# Shaping a nanobody against LiaR

The target is the transcriptional regulatory protein LiaR from Enterobacterales.

Target sequence: MSNHSIMLVDEHPLIRHSLKQLIKAAHEFSVVAEVSNGIDVINIANQLKPDIIMMDINISNMYGPEVIRQIRKEGIKSYILILSFSANRIDVYNAIDAGANGYLLKNCELDMLVNSLKSAANGLPVFSNQIHQYLNNRHQYQDPLSSLTKREFEVLREIANGLKNREISKYLFISEETVKVHIRNLLKKLNVRSRLEASLVYMRAK

Starting nanobody, numbered sequentially along the chain: QVQLVESGGGLVQAEGSLRLSCLVSGDTLILFFMGWYRQAPGKQREFVARIYGFDTTDYADSVRGRFTISKDNSKKTLYLQMGSLQPEDTAVYYCRLEGFKGYWGQGTQVTVSS

A model of the two together, with the target as the first chain:
Amino acid sequence: MSNHSIMLVDEHPLIRHSLKQLIKAAHEFSVVAEVSNGIDVINIANQLKPDIIMMDINISNMYGPEVIRQIRKEGIKSYILILSFSANRIDVYNAIDAGANGYLLKNCELDMLVNSLKSAANGLPVFSNQIHQYLNNRHQYQDPLSSLTKREFEVLREIANGLKNREISKYLFISEETVKVHIRNLLKKLNVRSRLEASLVYMRAK
Amino acid sequence: QVQLVESGGGLVQAEGSLRLSCLVSGDTLILFFMGWYRQAPGKQREFVARIYGFDTTDYADSVRGRFTISKDNSKKTLYLQMGSLQPEDTAVYYCRLEGFKGYWGQGTQVTVSS
């Protein structure tokens, strides 16, 4: 009898509750942990070694693909299934490169989620149609952000989310002066003159 | 439904080179999380290298700098380029679709003579 363990990672309690009810109805799966932030994901995944980690790419206090990369660095073999409203092309590519096994969009029909979980339990790649198209067309995609360091990218992403320098400094655990240096450098690398222009480069990378 | 078939093993002298291939059946996206493992006689199977996403790689310390994992999506093939081979690299080499449910190939023998 197969009973696959699932760890849910989503910052929204109502979404986690709804997902638990849907998963419970499937009978082949059990939710063994719920986590609402990126810091706790790695520790709990290391303790529980769940079969599947079902994770939103938008997690407070950490960039989702970086969380995935750290999970893989710890040697955790769990199937990482992204379930998110975000179809940002760069985030998709970064999640896959970090070691995610699948990527589903929440705004697709949820009746397909159980079938996708069954495929994930067999270790097979699972992707919403739009994500599948992004992956098949990767070779034609020119990454406008490829010259940025990891920290410059993280700063840019939070600028695009509307955060001020002080908020970014708290969120990334760096000084405001360091944030300003990263902004200056990313503006130069992107050949733009303002945070607004930089945000548009990020948003058009979808 | 996933089938993995290794090839390219054989006998090679120390300091020599060898390239292993793993032909993968099914969707080419299977190549997004693949690895190589090896098992010497009387030893447990051990990790050698893995590749995820488009080009992210990870290596066991014992092979870092000597072995290179790569893939060719159009040929549905995972590769392991092995250089500076030593007798302690002698093992059956397996390719694997990574994850908790591991799909394994049948293995290919690599023998390194001194």
């Amino acid at each position: 009898m197969s009973n696959h363990s699932i760890m849910l990672v989503d910052e929204h309690p109502l979404i986690r509750h709804s997902l638990k009810q849907l998963i419970k109805a499937a009978h082949e799966f059990s939710v063994v942990a719920e986590v609402s932030n990126g810091i706790d994901v790695i520790n709990i995944a290391n303790q529980l070694k769940p079969d599947i980690i079902m994770m939103d790419i938008n997690i407070s206090n950490m960039y989702g693909p970086e969380v995935i990369r750290q999970i893989r660095k710890e040697g955790i073999k769990s199937y990482i299934l992204i379930l998110s409203f975000s179809a940002n092309r760069i985030d998709v590519y970064n999640a896959i490169d970090a070691g995610a096994n699948g990527y589903l969009l929440k705004n697709c029909e949820l009746d397909m989620l159980v079938n996708s979980l069954k495929s994930a339990a067999n270790g097979l790649p699972v992707f919403s149609n739009q994500i599948h198209q992004y992956l098949n067309n990767r070779h034609q995609y020119q990454d406008p952000l490829s010259s940025l360091t990891k920290r410059e990218f993280e700063v840019l992403r939070e600028i695009a989310n509307g955060l001020k320098n002080r908020e970014i400094s708290k969120y990334l655990f760096i000084s405001e002066e360091t944030v300003k240096v990263h902004i200056r450098n990313l503006l130069k690398k992107l050949n733009v003159r303002s945070r607004l222009e930089a945000s548009l480069v990020y948003m058009r990378a979808k | 439904q996933v089938q993995l078939v290794e090839s390219g093993g054989g006998l090679v002298q120390a300091e020599g080179s060898l390239r292993l291939s793993c032909l993968v059946s099914g969707d080419t996206l299977i190549l997004f999380f693949m690895g190589w493992y090896r098992q010497a006689p009387g030893k447990q199977r051990e990790f050698v290298a893995r590749i995820y996403g488009f080009d992210t790689t990870d290596y066991a310390d014992s092979v870092r700098g000597r072995f290179t994992i790569s893939k060719d999506n159009s040929k549905k093939t995972l590769y392991l380029q092995m250089g500076s081979l030593q007798p302690e690299d002698t093992a059956v080499y397996y390719c694997r679709l990574e994850g908790f449910k591991g799909y394994w190939g049948q293995g290919t023998q690599v023998t390194v003579s001194s």

All structures and binding effects described here are predicted by computer, and none is measured in a laboratory.

Design 1. Problem: What's the binding verdict on the nanobody substitution p.Phe33Val? Solution: Unfavorable, with weaker predicted binding. Phe33, in the CDR1 loop, rests against target Asn101, and with valine there the nanobody cannot be placed reliably. The short, branched side chain may fit this spot poorly. The starting nanobody remains the working design.

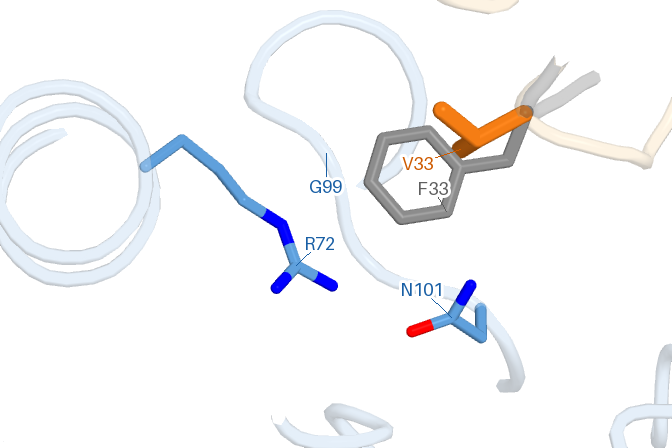
The p.Phe33Val variant is overlaid on the earlier pose, with the old side chain gray, the new one orange, and target Arg72, Gly99 and Asn101 blue. Only one of the repeated predictions is pictured each time, with dashes for its possible hydrogen bonds; the text counts only contacts that most of the models share.

Design 2. Problem: What's the binding outcome of p.Phe32Met with p.Glu98Thr? Solution: A predicted improvement. In CDR1, Phe32 lies against target Ile96 and Leu135, whereas methionine only grazes Ile96. In CDR3, position 98 trades a faint contact with target Lys77 for faint ones with Asn101 and Gly123. The benefit may be indirect, since binder Phe33 now reaches target Ile96 and Phe127, and binder Asp27 hydrogen-bonds to target His132. Neither substitution can be credited alone, and both enter the working design.

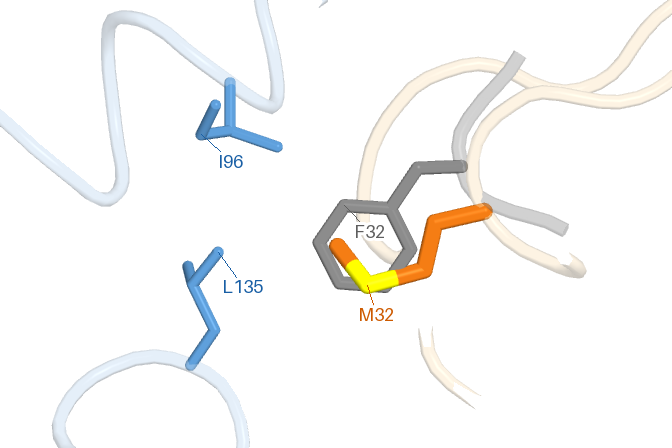
The p.Phe32Met substitution is shown beside target Ile96 and Leu135.

Design 3. Problem: Is p.Phe33Pro an improvement or a regression over the working design? Solution: A large predicted improvement. Phenylalanine contacts target Ile96, Asn101, Pro125 and Phe127, while proline sits against Gly99. The pose shifts, bringing binder Thr28 onto target Pro125, Phe127 and His132. Valine fares worse here in the starting nanobody, so proline's constraint on the backbone is a likelier explanation than its small size. Pro33 is kept.

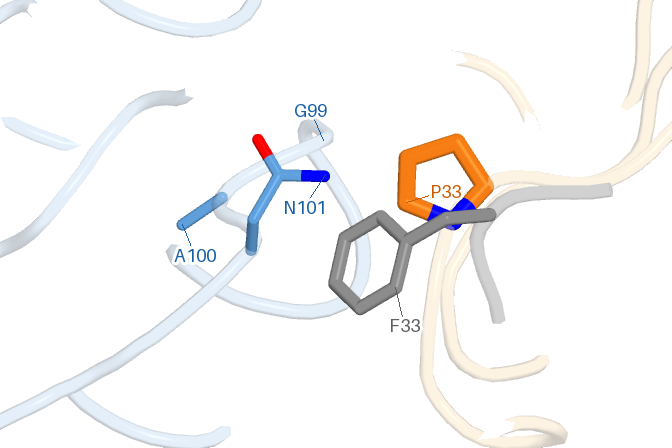
The p.Phe33Pro site appears with target Gly99, Ala100 and Asn101, with the old binder overlaid on the new pose.

Design 4. Problem: Is binding diminished by p.Pro33Thr with p.Tyr52Asp? Solution: Yes, predicted binding falls sharply. Pro33 contacts target Gly99, and Tyr52 in CDR2 spreads across target Arg72, Asp97, Ala98 and Gly99. The variant has no dependable pose. Losing proline's rigidity could hurt, as could replacing a broad ring with a negative charge near target Asp97. Both substitutions are dropped.

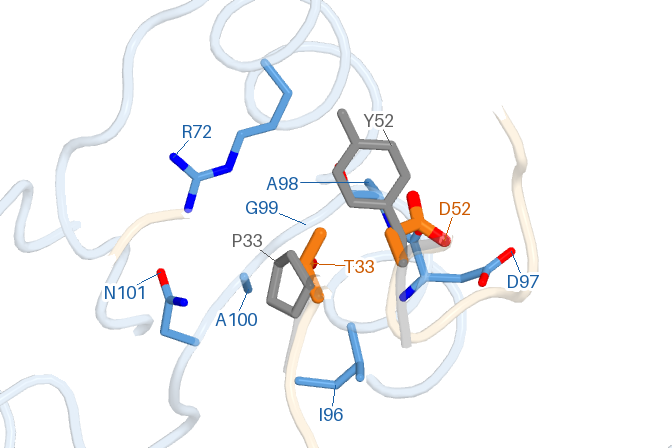
Overlaid on the earlier pose, p.Pro33Thr and p.Tyr52Asp appear with target Arg72 and Ile96 through Asn101.

Design 5. Problem: Is the nanobody a worse binder after p.Leu29Phe and p.Thr56Ala? Solution: Yes, it is predicted to bind far worse. Leu29 in CDR1 leans on target Pro125, and Thr56 in CDR2 hydrogen-bonds to target Asp97. The new contacts are too uncertain to read, but phenylalanine may crowd its site, and alanine has no hydroxyl to offer. The working design stands.

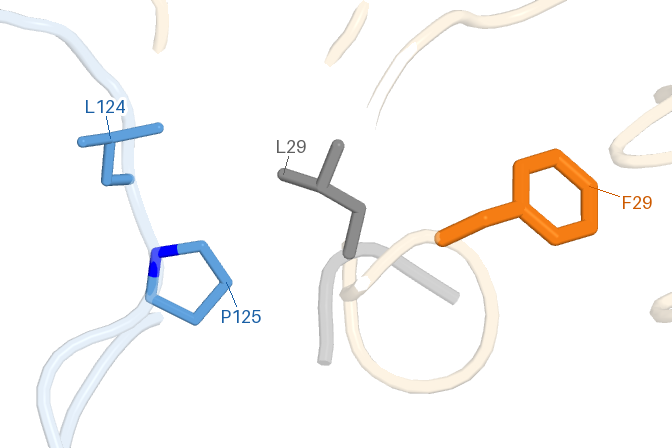
The p.Leu29Phe substitution is shown beside target Leu124 and Pro125.

Design 6. Problem: What's the binding verdict on p.Gly99Thr? Solution: Indifferent, with no real change predicted. The binder's Gly99, in CDR3, brushes target Lys77. Threonine also reaches target Asn101 and Gly123, but all these contacts are light and seem to add little. The substitution is not carried forward.

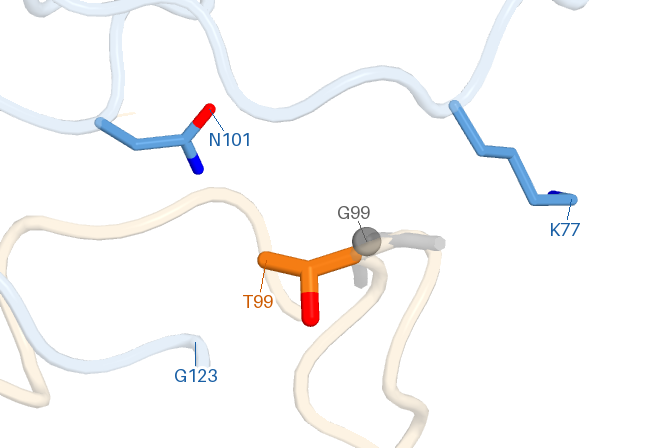
The p.Gly99Thr substitution is shown with target Lys77, Asn101 and Gly123.

Design 7. Problem: What's the binding outcome of p.Gly53Lys with p.Lys101Ser? Solution: A large predicted reduction. Gly53 in CDR2 makes a backbone-to-backbone hydrogen bond with target Ile96, and Lys101 in CDR3 lies along target Asn122. No trustworthy arrangement emerges for the variant. The close backbone approach may leave no room for lysine, while serine may be too short to preserve the Asn122 contact. Neither is kept.

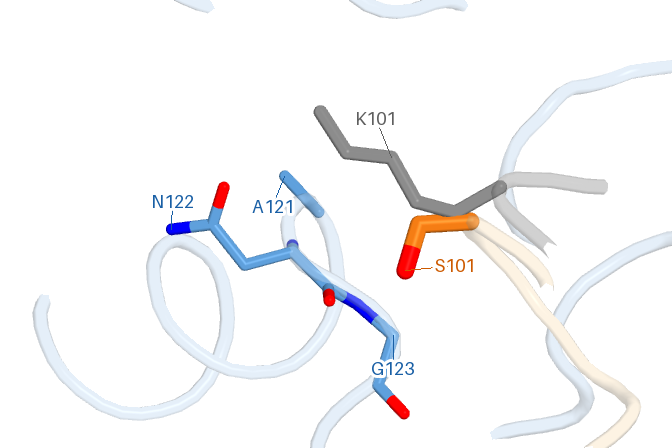
Overlaid on the earlier pose, p.Lys101Ser appears with target Ala121, Asn122 and Gly123.

Design 8. Problem: Is p.Thr56Asn with p.Thr98Leu an improvement or a regression? Solution: Neither; predicted binding is on par. Like threonine, Asn56 hydrogen-bonds to target Asp97, suggesting that another small polar residue can serve here. Leu98 only skims target Asn101, as Thr98 does. Elsewhere, binder Met32 gains a contact with target Leu124, while binder Asp55 loses its salt bridge to target Arg138. The working design is unchanged.

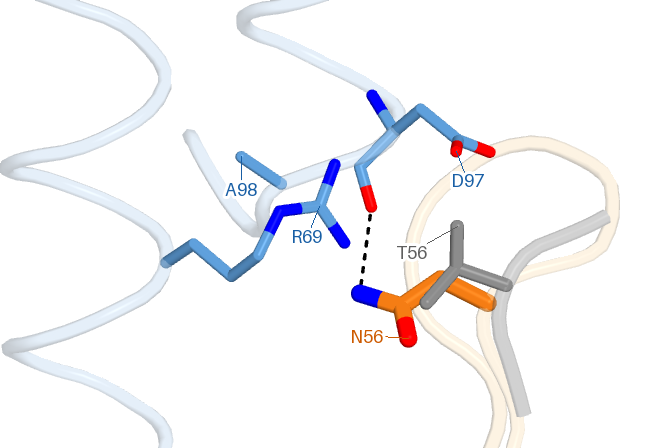
The p.Thr56Asn substitution is shown with target Arg69, Asp97 and Ala98.

Design 9. Problem: Is binding diminished in the p.Thr98Asp variant? Solution: No, it is predicted to be enhanced. A marginal contact with target Asn101 gives way to a salt bridge with target Lys77. That lysine also gains a hydrogen bond from the binder's framework Tyr37, although it now sits near the positive binder Arg50. Charge pairing probably explains the gain. The original glutamate hardly engages Lys77, so side-chain length or the surrounding pose may matter too. Asp98 joins the working design.

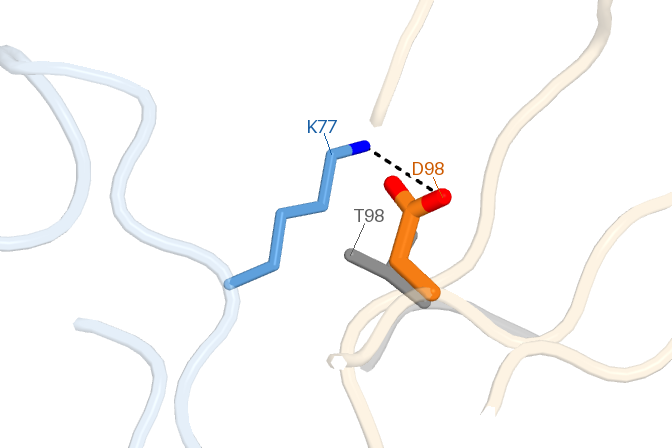
The p.Thr98Asp substitution is shown beside target Lys77.

Design 10. Problem: Is the nanobody a worse binder after p.Met32Trp? Solution: Yes, it is expected to bind much worse. In the working design, Met32 nestles against target Asn101 and Pro125. With tryptophan the placement becomes uncertain, plausibly because a rigid double ring cannot fit where a flexible chain does. Met32 stays.

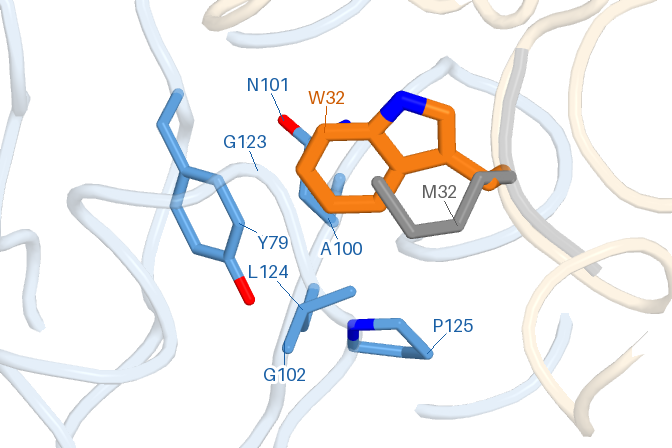
Overlaid on the earlier pose, p.Met32Trp appears with target residues including Tyr79, Asn101 and Pro125.

Design 11. Problem: What's the binding verdict on p.Gly99Thr with p.Lys101Pro? Solution: Favorable, with stronger predicted binding. Where glycine only brushes target Lys77, Thr99 now presses against Lys77 and Asn101 and hydrogen-bonds to the latter. Pro101 keeps lysine's contact with target Asn122 and adds Gly123. Since Thr99 alone is neutral in design 6, proline may shape the loop so that threonine can engage, though the Asp98 acquired in between could also contribute. Both substitutions are kept.

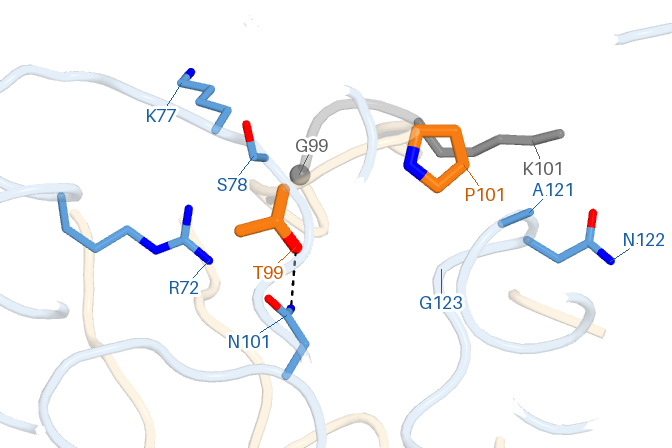
The p.Gly99Thr and p.Lys101Pro substitutions appear with target residues including Lys77, Asn101, Asn122 and Gly123.

Design 12. Problem: What's the binding outcome of p.Met32Asn with p.Gly53Asp? Solution: A steep predicted reduction. Met32 contacts target Asn101 and Pro125, and Gly53 bonds to the backbone of target Ile96, but the variant's position is unresolved. Asparagine may be too short and polar to replace methionine, and aspartate would add bulk and negative charge near target Asp97. Both are discarded.

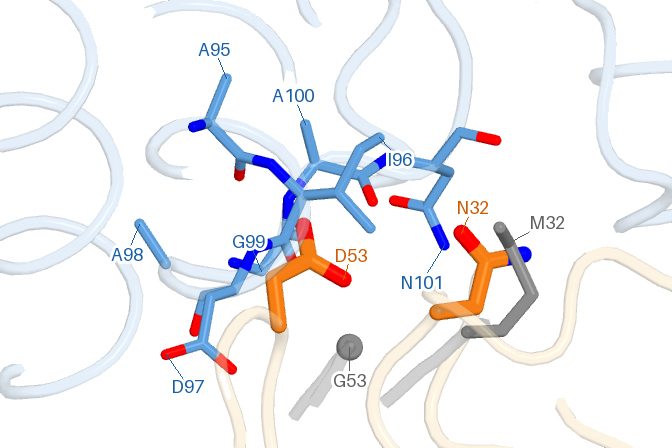
Overlaid on the earlier pose, p.Met32Asn and p.Gly53Asp appear with target Ala95 through Asn101.

Design 13. Problem: Is p.Thr28Tyr with p.Phe54Gln an improvement or a regression? Solution: A large predicted regression. In CDR1, Tyr28 keeps threonine's contacts with target Pro125 and Phe127, reaches Leu135, and hydrogen-bonds to His132 and Asn136. In CDR2, Gln54 holds on to target Asp97 but loses phenylalanine's contacts with Tyr93, Ile96 and Arg138. The pose shifts, separating binder Pro33 from target Gly99 and breaking the bond from binder Tyr37 to target Lys77. Either the lost ring or the added one could be responsible, and neither substitution is kept.

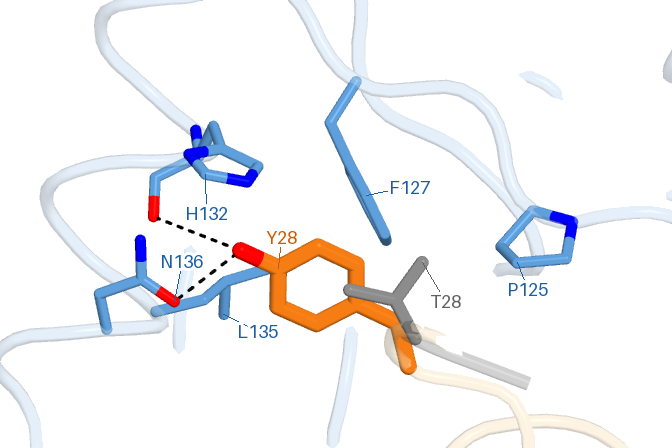
The p.Thr28Tyr substitution is shown with target Pro125, Phe127, His132, Leu135 and Asn136.

Design 14. Problem: Is binding diminished by p.Thr28Asp with p.Met32Leu? Solution: No, predicted binding is about level. Asp28 retains the contacts with target Pro125 and Phe127 and hydrogen-bonds to His132, but binder Asp27 loses its own bond to that histidine, which may make this an even trade. Leu32 meets target Asn101 and Pro125 as methionine does. The working design stays as it is.

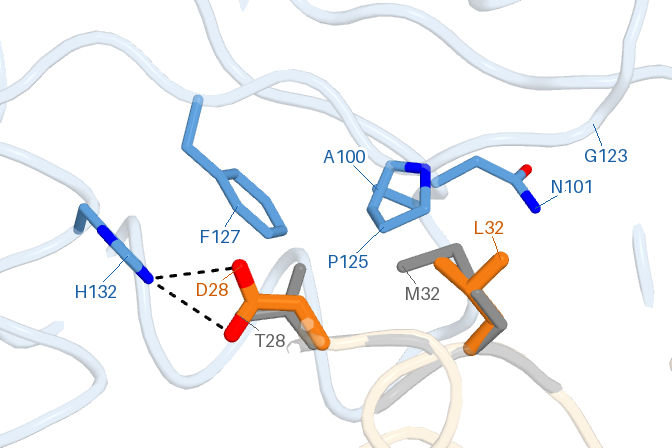
The p.Thr28Asp and p.Met32Leu substitutions appear with target residues including Asn101, Pro125, Phe127 and His132.

Design 15. Problem: Is the nanobody a worse binder after p.Thr28His? Solution: No, it is predicted to bind about the same. Histidine preserves the contacts with target Pro125 and Phe127 and adds a hydrogen bond to Asn136. Binder Asp27 again loses its bond to target His132, perhaps cancelling the gain. Thr28 stays.

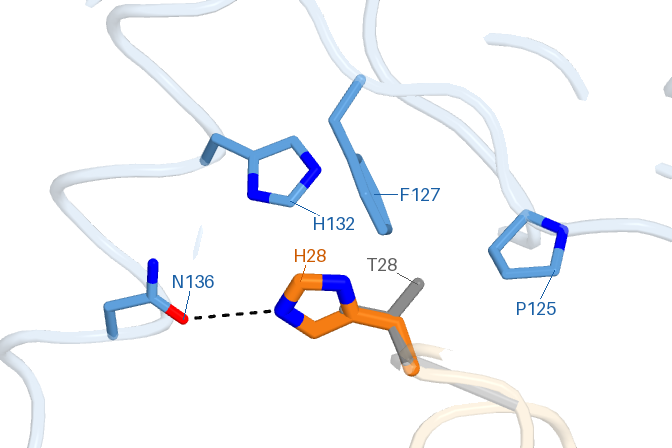
The p.Thr28His substitution is shown with target Pro125, Phe127, His132 and Asn136.

Design 16. Problem: What's the binding verdict on p.Met32Leu alone? Solution: Indifferent, with no real change predicted. Both side chains rest on target Asn101 and Pro125, suggesting that a medium-sized hydrophobic residue is enough and the sulfur is dispensable. The working design keeps Met32.

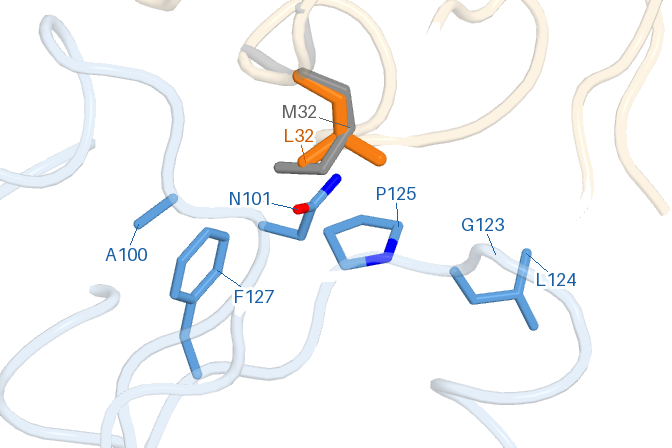
The p.Met32Leu substitution appears with target residues including Asn101, Pro125 and Phe127.

The best design overall is design 11, which is predicted to bind far better than the start. Relative to the starting nanobody, it carries p.Phe32Met, p.Phe33Pro, p.Glu98Asp, p.Gly99Thr and p.Lys101Pro.

Final sequence: QVQLVESGGGLVQAEGSLRLSCLVSGDTLILMPMGWYRQAPGKQREFVARIYGFDTTDYADSVRGRFTISKDNSKKTLYLQMGSLQPEDTAVYYCRLDTFPGYWGQGTQVTVSS

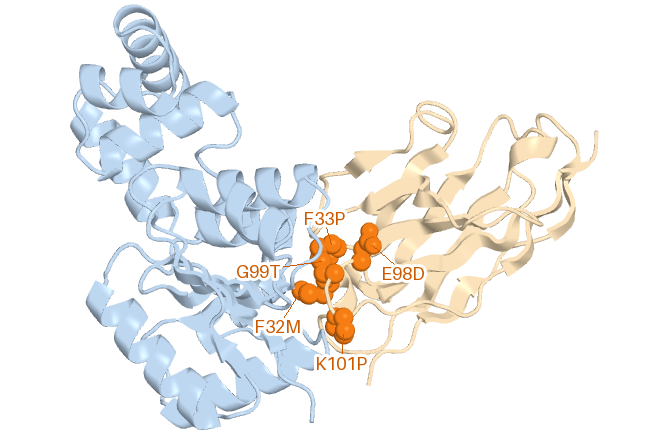
The final complex shows the target in pale blue and the binder in pale orange, with side chains that differ from the start as orange spheres.

Against LiaR, the predictions favor a CDR2 that hugs target Ile96 and Asp97, with aromatic rings at binder positions 52 and 54, glycine at 53 and a small hydrogen-bonding residue at 56. These positions change only in paired substitutions, so their individual importance is inferred. In CDR1, the predictions favor proline at 33 against target Gly99, and methionine or leucine at 32 against target Asn101 and Pro125. Binder position 28 accepts threonine, aspartate or histidine. In CDR3, the preferred combination is Asp98 paired with target Lys77, plus Thr99 and Pro101 together, while the unchanged Phe100 and Tyr103 cover the target around Tyr79 and Asn122.

The predictions argue against tryptophan at binder position 32, valine at 33, and pairs of substitutions that strip CDR2 of a ring, remove the polar group at 56 or put a charged side chain at 53. They also give little reason to add a hydrogen bond when it displaces an existing one.